The target is a LysM peptidoglycan-binding domain-containing protein from Microbacterium: MTPRPNGTYIPGGGFGDCAESAYIHMGSQDGQAPTASLSGKLVDTGVREFAAGTPTLTEDGLIATYTVAPGDTPAAIGDRFCIWNGMSLTTLNGIPGSTAIQPGQVLVLDPAAVPGFVFDYPYDD

The starting binder is a 64-residue minibinder with three helices: GLSMDEQKKISDEVFAKVDNAKSFEEKIRILEEAVKKYPEIEALQHPLDDMRVLSKWYYAKHGQ

The two are predicted to dock like this:
Amino acid sequence: MTPRPNGTYIPGGGFGDCAESAYIHMGSQDGQAPTASLSGKLVDTGVREFAAGTPTLTEDGLIATYTVAPGDTPAAIGDRFCIWNGMSLTTLNGIPGSTAIQPGQVLVLDPAAVPGFVFDYPYDD
Amino acid sequence: GLSMDEQKKISDEVFAKVDNAKSFEEKIRILEEAVKKYPEIEALQHPLDDMRVLSKWYYAKHGQ
């Protein structure tokens, strides 16, 4: 078994245009409600096809959220911001994975950068 | 072995299947199969471990 977050294992190195990887962690410890967190650092590698939306930064310049543009996909958004498991952006944001993201939706990219973030796993059945 | 880009592509395909699955049991089955097929992709172990714990919590909360 691989180690858990905080001694959390994430893929070594980068991918695509990214020198390093960030990773969305979602899970729980026994007897506790599930939590979500981001490990690694978000880097905006630039607008691209299927990731043409607009990030919002904290006062300190940290990437916090992303407003979905028409045609965007979670995977491409992940690739743009160096998130290894960009498909998990829907789950992180309480959107069931089979549900397409919609233009204008605001997605949390980094839970630690969003005051009041609440993770509610979107169980479909 | 697989490059990081190849591992990423495989992982994206697995995560898409997991996201489309409707139950924790099916999500876990998909991840178990992927870990067995690609033991060198350590990034798949995380979601499998996390899904098992999340499933246990969910069913304990909802009486399953």
């Amino acid at each position: 078994m691989t180690p858990r977050p905080n001694g959390t294992y994430i893929p070594g190195g980068g991918f695509g245009d990214c020198a390093e990887s960030a990773y969305i962690h979602m899970g729980s410890q026994d007897g506790q409600a599930p939590t979500a967190s981001l490990s690694g650092k978000l880097v905006d590698t630039g607008v691209r096809e299927f990731a043409a939306g607009t990030p919002t930064l904290t006062e300190d310049g940290l990437i916090a959220t992303y407003t979905v543009a028409p045609g965007d996909t979670p995977a491409a958004i992940g690739d743009r911001f160096c998130i290894w498991n960009g498909m998990s952006l829907t789950t992180l944001n309480g959107i069931p994975g089979s549900t397409a993201i919609q233009p204008g939706q605001v997605l949390v990219l980094d839970p630690a950068a969003v005051p009041g973030f609440v993770f509610d796993y979107p169980y479909d059945d | 072995g697989l490059s990081m880009d190849e591992q990423k592509k495989i992982s994206d395909e697995v995560f898409a299947k997991v996201d489309n699955a409707k139950s924790f049991e099916e999500k876990i089955r998909i991840l178990e199969e992927a870990v067995k097929k690609y033991p060198e992709i350590e990034a798949l172990q995380h979601p499998l471990d996390d899904m098992r714990v999340l499933s246990k919590w969910y069913y304990a909360k909802h009486g399953q």

At the outset, the binder's first helix lies against target F15, D79, W84 and N85. Its third helix runs past the target's N-terminal residues and the strand containing Y23 and M26, reaching loop residues P34, Y121 and Y123. The site thus combines aromatic surfaces with exposed backbone and charged side chains.

All structures and effects on binding here are computed, reflecting a prediction model's judgment of the interface rather than any measurement. Each candidate is built from and compared with the current lead, initially the starting binder. Mutation positions always refer to the binder.

What happens with K to Y at position 27, in the second helix, and R to M at position 52, in the third? Predicted binding is reduced, so the starting binder stays. Binder K27 only grazes target Y121, whereas the tyrosine packs against and hydrogen-bonds to target Y123. Binder F24 loses its own contact with that ring, so one interaction may simply replace another. Neither residue at position 52 steadily touches the target.

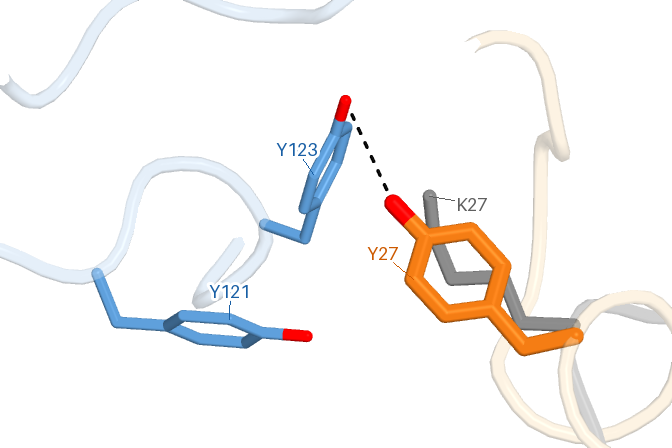
K to Y at position 27, with the old side chain gray, the new one orange, and target Y121 and Y123 blue. Dashes in these pictures mark polar contacts in a single prediction; the discussion ignores those that don't recur across predictions.

How does the third helix take H to Y at position 46 and W to Y at position 57? Predicted binding is improved, and this candidate becomes the current lead. Binder Y46 keeps the histidine's contact with target Y9 but drops R4 and T8. Binder Y57 covers target A33 and P34, as the tryptophan does, and adds Q32, while binder Y58 gains target P34 and Y121. A better fit against these loops may explain the gain, though neither mutation is tested alone.

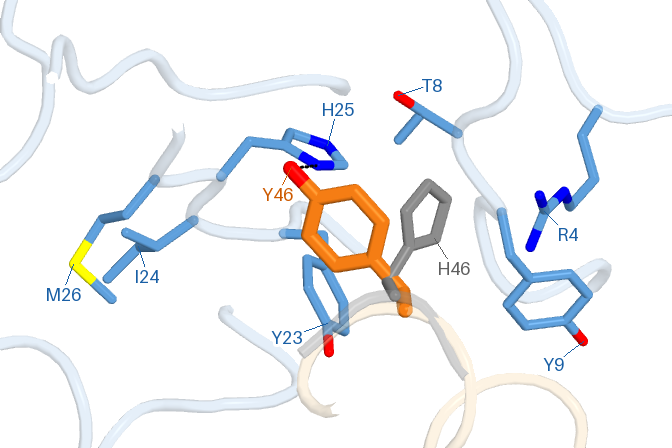
H to Y at position 46, with target R4, T8, Y9 and Y23 through M26.

What about V to N at position 53 with L to Y at position 54, along the same helix? The calculation disfavors the pair. Binder N53 extends the valine's contact with target S28 to Q29 and D30 and hydrogen-bonds to the S28 backbone. Binder Y54 keeps target P34 and Y121 and adds Y123. However, binder Q7 and K8 give up interactions with target W84, which may outweigh these gains.

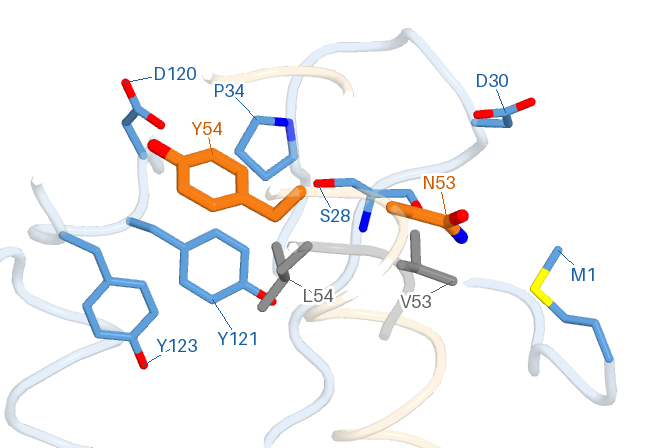
V to N at position 53 and L to Y at position 54, with target S28, D30, P34, Y121 and Y123.

Does it help to change K to R at position 8, in the first helix, and D to N at position 50, in the third? No, predicted binding is reduced. Arginine preserves the lysine's salt bridge to target D79 and packing against F15 and W84, while asparagine adds a hydrogen bond to the backbone of target M26. Binder Q7 loses target W84 and binder F15 loses target M87, but the contacts give no clear cause.

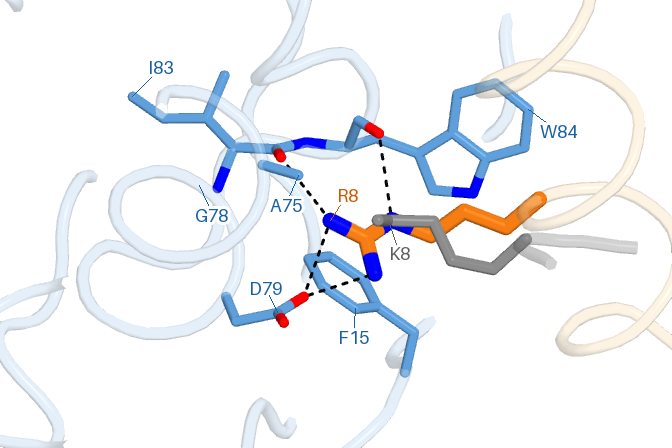
K to R at position 8, with target F15, D79, I83 and W84.

How does F to V at position 15, in the first helix, fare with L to F at position 54? This candidate is disfavored by the calculation. The small valine keeps target M87 but no longer reaches N85. Binder F54 adds target M26 and G27 to the leucine's partners, yet the first helix again sheds interactions with target W84. Extra bulk in one helix apparently fails to offset lost packing in another.

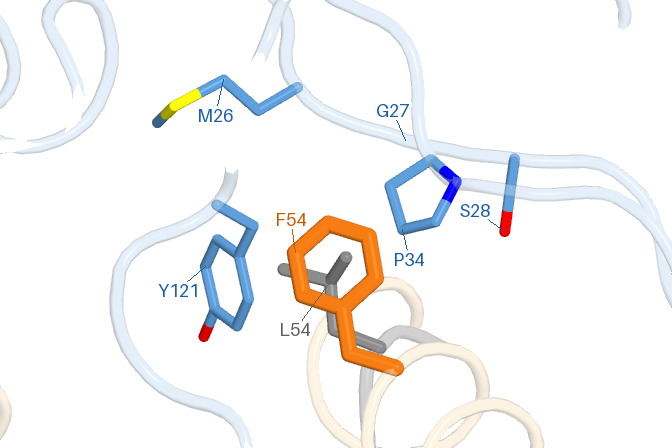
L to F at position 54, with target M26, G27, P34 and Y121.

What follows from D to A at position 19, in the first helix, and P to E at position 47, in the third? The calculation favors them, and both are carried forward. Alanine gives up the aspartate's contact with target G97. Glutamate hydrogen-bonds to target Y23, which the proline only brushes, and binder D50, V53 and L54 gain contacts at target M26 and G27. Removing a proline may let the helix settle along this strand, although the alanine could also contribute.

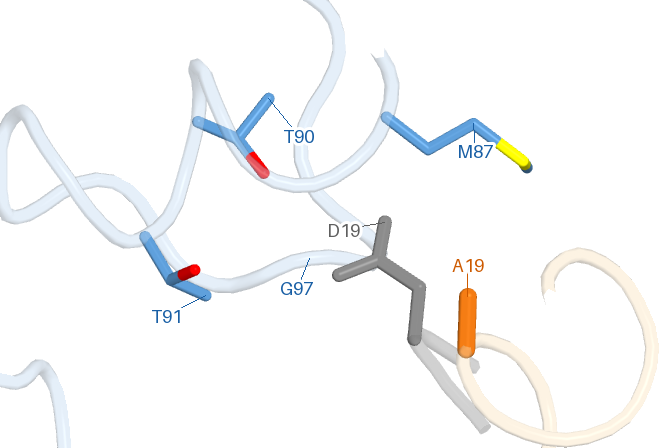
D to A at position 19, with target M87, T90, T91 and G97.

What is the effect of A to V at position 43 and Y to M at position 46, early in the third helix? Predicted binding is unchanged, and the current lead stays. Valine adds target I10 but lacks the alanine's backbone hydrogen bond to target Y23. Binder Y46 now rests on target Y23 and H25, whereas methionine meets Y9, I10 and Y23. These exchanges seem to balance.

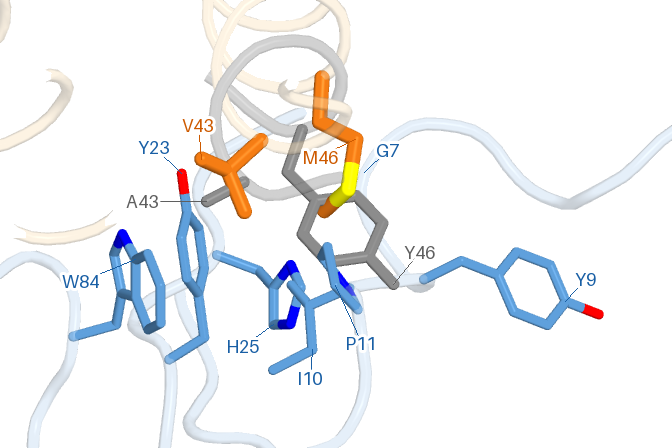
A to V at position 43 and Y to M at position 46, with target Y9, I10, Y23, H25 and W84.

And D to Y at position 50 with L to P at position 54? Predicted binding is sharply reduced, and the binder cannot be placed reliably. In the current lead, binder D50 hydrogen-bonds to the backbone of target M26, and binder L54 nestles against target M26, P34 and Y121. A mid-helix proline plausibly distorts this stretch, and tyrosine may crowd the strand.

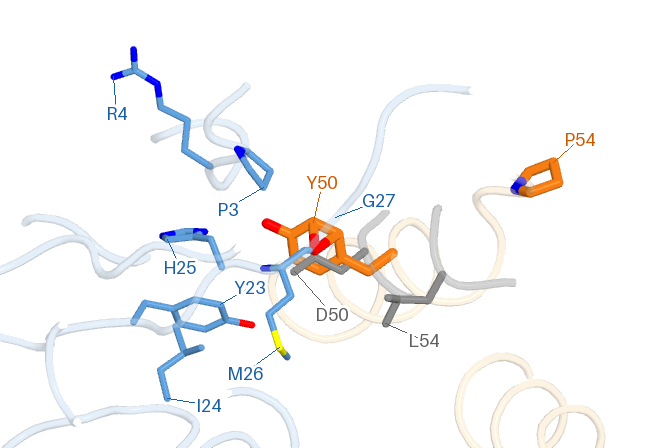
D to Y at position 50 and L to P at position 54, with target R4 and Y23 through G27.

Where do D to F at position 12, in the first helix, and Y to F at position 58, in the third, leave the binder? They are strongly disfavored by the calculation, which finds no dependable arrangement. The mutations remove an acid near target D79 and the hydroxyl of a ring lying on target Y123. Relieving charge repulsion sounds helpful, so the old contacts do not explain the loss.

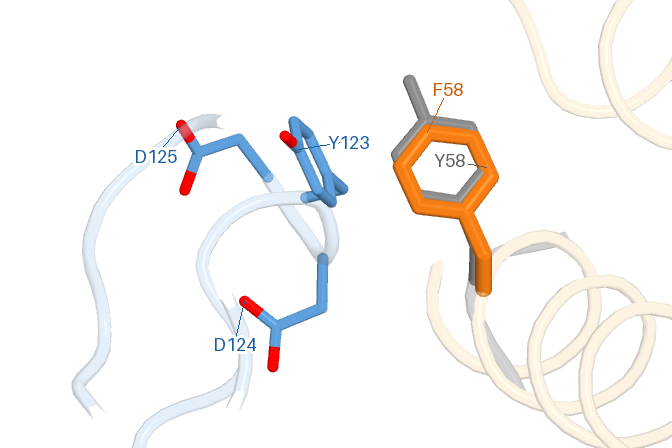
Y to F at position 58, with target Y123, D124 and D125.

What comes of A to G at position 19 and A to L at position 43? Predicted binding is reduced. Glycine gains a backbone hydrogen bond with target S98 but generally weakens helices. Leucine still touches target Y23 and W84, without the alanine's backbone hydrogen bond, and binder D50 loses target M26. The larger side chain may lift the third helix off the strand.

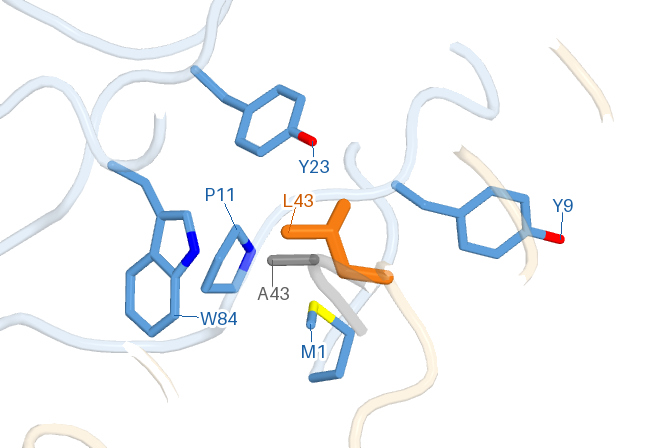
A to L at position 43, with target Y9, P11, Y23 and W84.

How does the first helix respond to D to Q at position 12 and F to Y at position 15? The calculation disfavors this candidate. Glutamine removes the like charge beside target D79 and touches A75, while the ring at position 15 trades target N85 for M87. Binder E47 also switches its hydrogen bond from target Y23 to S88. These rearrangements may cost more than the charge relief returns.

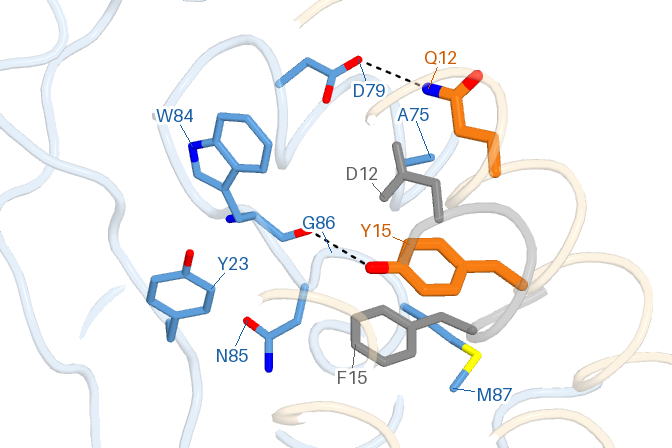
D to Q at position 12 and F to Y at position 15, with target A75, D79, N85 and M87.

Is anything gained by Y to L at position 46 and Y to W at position 58? No, predicted binding is reduced. Leucine keeps target Y23 but exchanges H25 for Y9 and P11. Tryptophan lies on target Y123 just as tyrosine does, finding no new partner for its larger ring. The contacts do not reveal which mutation is responsible.

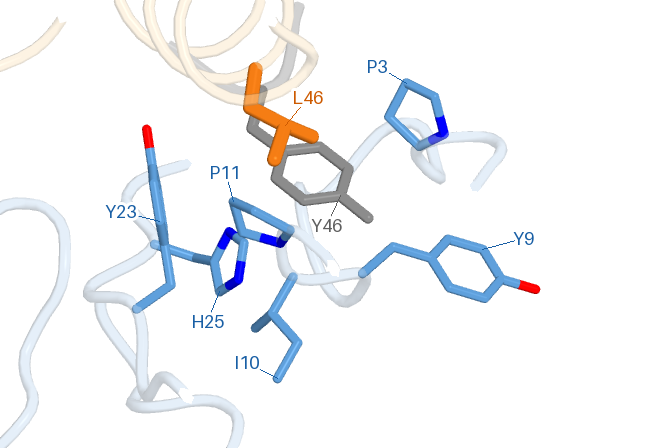
Y to L at position 46, with target Y9, P11, Y23 and H25.

What if M to I at position 4, in the first helix, accompanies L to Y at position 54? The pair is disfavored by the calculation. Isoleucine retains the methionine's contact with target W84. Tyrosine hydrogen-bonds to the backbone of target M26, but binder D50 loses its bond there, and binder A43 and E47 lose theirs to target Y23. The bulky ring may disturb the helix's alignment with the strand.

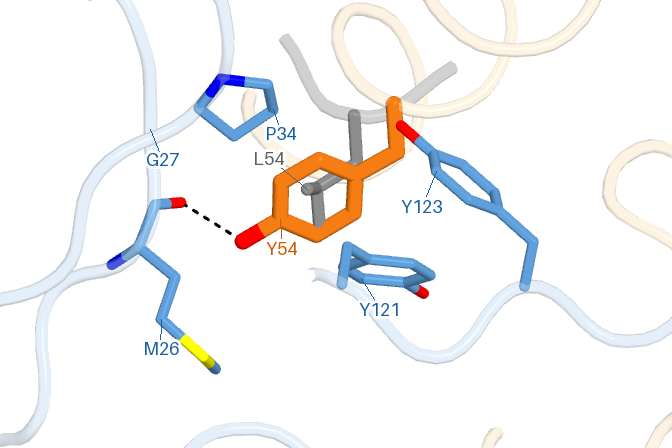
L to Y at position 54, with target M26, P34, Y121 and Y123.

How do D to N at position 5, in the first helix, and K to D at position 56, in the third, perform? Predicted binding is greatly improved, making this the current lead. Before and after, position 5 only skims target F15 and G16, and position 56 has no lasting contact. The binder shifts, however, so that its E47 hydrogen-bonds to target N85 and its V53 reaches target M26 and P34. The benefit appears indirect, perhaps through redistributed charge, and cannot be assigned to either mutation.

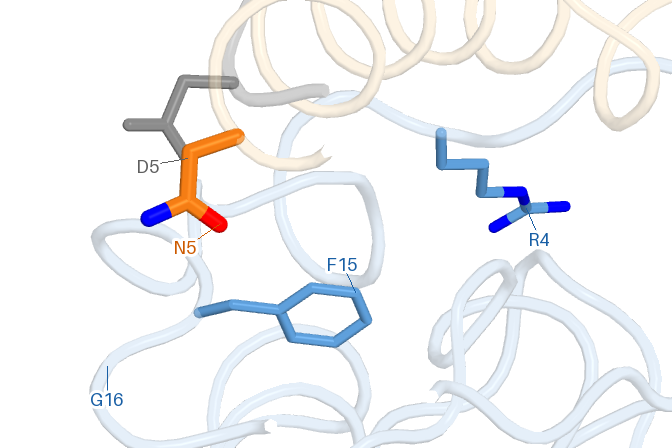
D to N at position 5, with target R4, F15 and G16.

What results from K to E at position 8 and K to N at position 61, late in the third helix? Predicted binding is greatly reduced, and the binder moves. Binder K8 and K61 form salt bridges with target D79 and D124, respectively. Glutamate instead sets a negative charge beside target D79 and loses W84, while asparagine has no steady partner. Lost charge pairing is the likely cause.

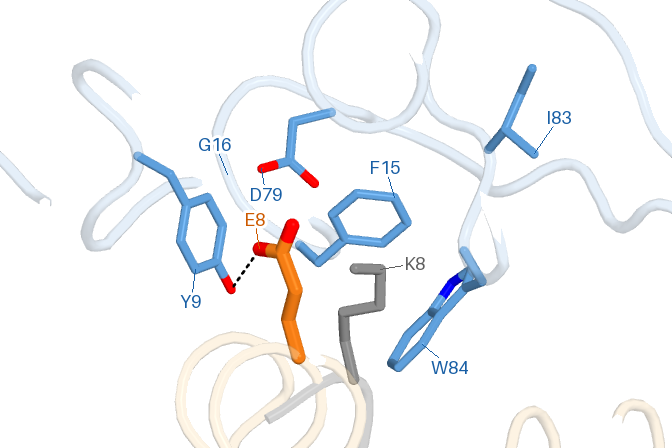
K to E at position 8, with target F15, D79 and W84.

What about D to E at position 12 with L to F at position 54? The calculation strongly disfavors them. Glutamate reaches target Y9 but remains near the negative D79. Binder L54 now fits among target M26, T91, F119 and Y121, whereas phenylalanine gains P34 but loses T91, F119 and a backbone hydrogen bond to Y121. As the binder shifts, its F15 and E47 also release target N85, suggesting a poorer overall fit.

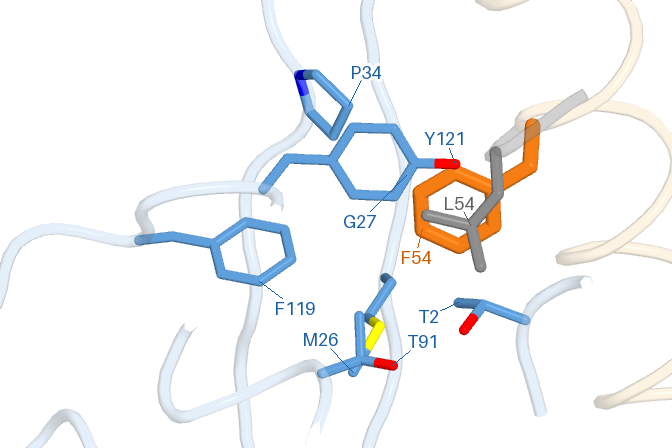
L to F at position 54, with target M26, P34, T91, F119 and Y121.

Do A to D at position 16, in the first helix, and K to R at position 22, in the following loop, make a difference? Yes, predicted binding is reduced. Neither original residue steadily engages the target, and of the replacements only aspartate grazes it, at M87. The binder shifts, and its L54 loses target T91 and the hydrogen bond to target Y121, so the cost is probably indirect.

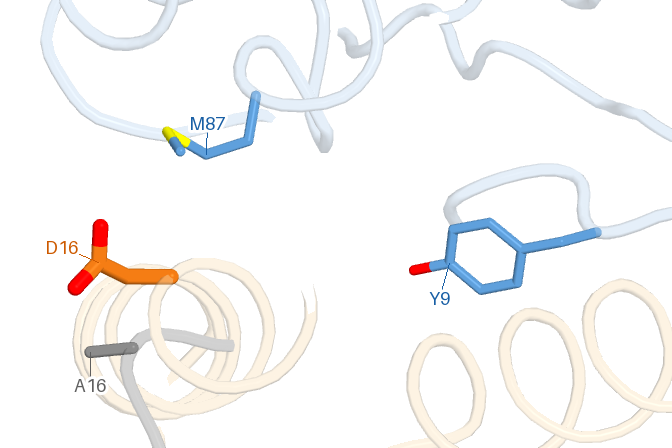
A to D at position 16, with target Y9 and M87.

How does F to P at position 15 fare with H to F at position 62, near the binder's end? Predicted binding is reduced by a wide margin. Position 15 moves from target N85 to M87, and position 62 from target D124 to Y123. The repositioned binder loses the hydrogen bond from its S11 to target W84, along with packing against target H25. Proline may disrupt the first helix, though its effect is not isolated.

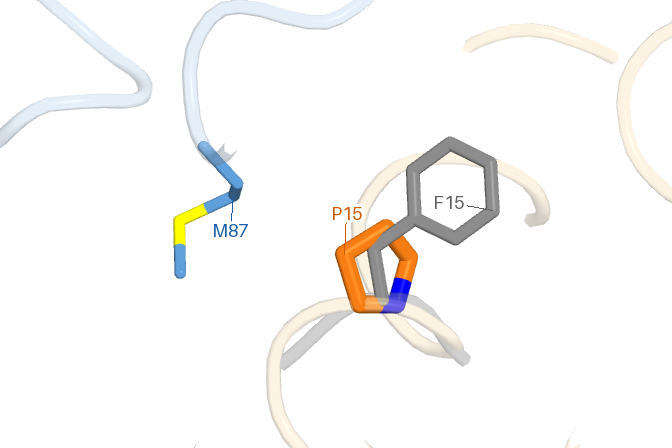
F to P at position 15, near target M87, with the old binder laid onto the new pose.

What happens with A to E at position 19 and Y to L at position 46? Predicted binding is unchanged, so neither mutation is kept. Glutamate reaches target G97, where alanine has no regular contact. Leucine preserves the tyrosine's packing against target Y23 and H25 and adds P11, suggesting that this position can manage without an aromatic ring.

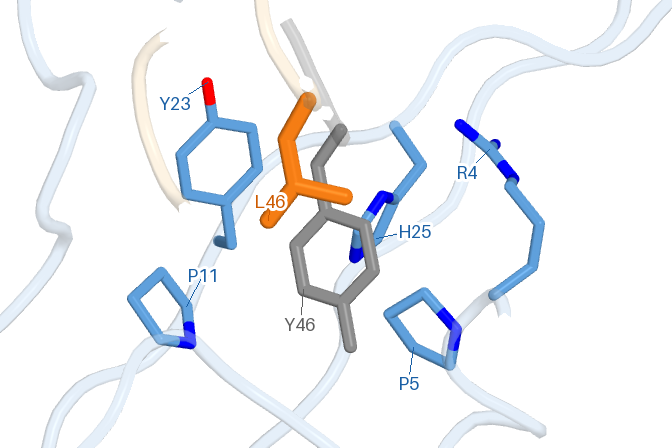
Y to L at position 46, with target P11, Y23 and H25.

The best design overall carries the new binder residues N5, A19, Y46, E47, D56 and Y57. Its predicted binding is greatly improved over the start, and its interface is modelled with confidence. Its sequence is: GLSMNEQKKISDEVFAKVANAKSFEEKIRILEEAVKKYPEIEALQYELDDMRVLSDYYYAKHGQ

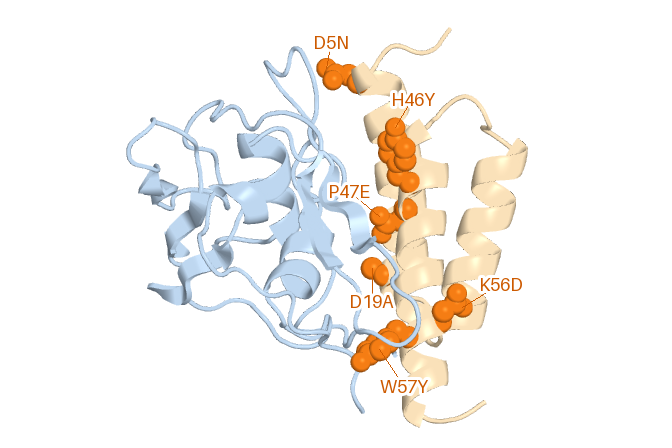
The final complex, with the target pale blue, the binder pale orange, and side chains that differ from the start as orange spheres.

For this target, the predictions favor a first helix that gathers M4, Q7, K8 and S11 around target W84 and rests a phenylalanine at position 15 on target N85. Lysines at positions 8 and 61 complement target D79 and D124. In the third helix, they favor a small residue at 43, a sizable hydrophobic or aromatic one at 46, and hydrogen-bonding groups at 47 and 50 facing target Y23, N85 and the M26 backbone. Binder V53 and L54 supply compact hydrophobic packing around target M26, while tyrosines at 57 and 58 cover the target loops bearing P34 and Y123.

The predictions disfavor candidates with aromatic rings at 54, prolines within the contacting helices, lost salt bridges, or replacements for binder F15, Y58 or even D12, despite its like-charged neighbor. Because the mutations come in pairs, these preferences are inferences, and positions with little direct contact can still matter to how the binder is predicted to sit.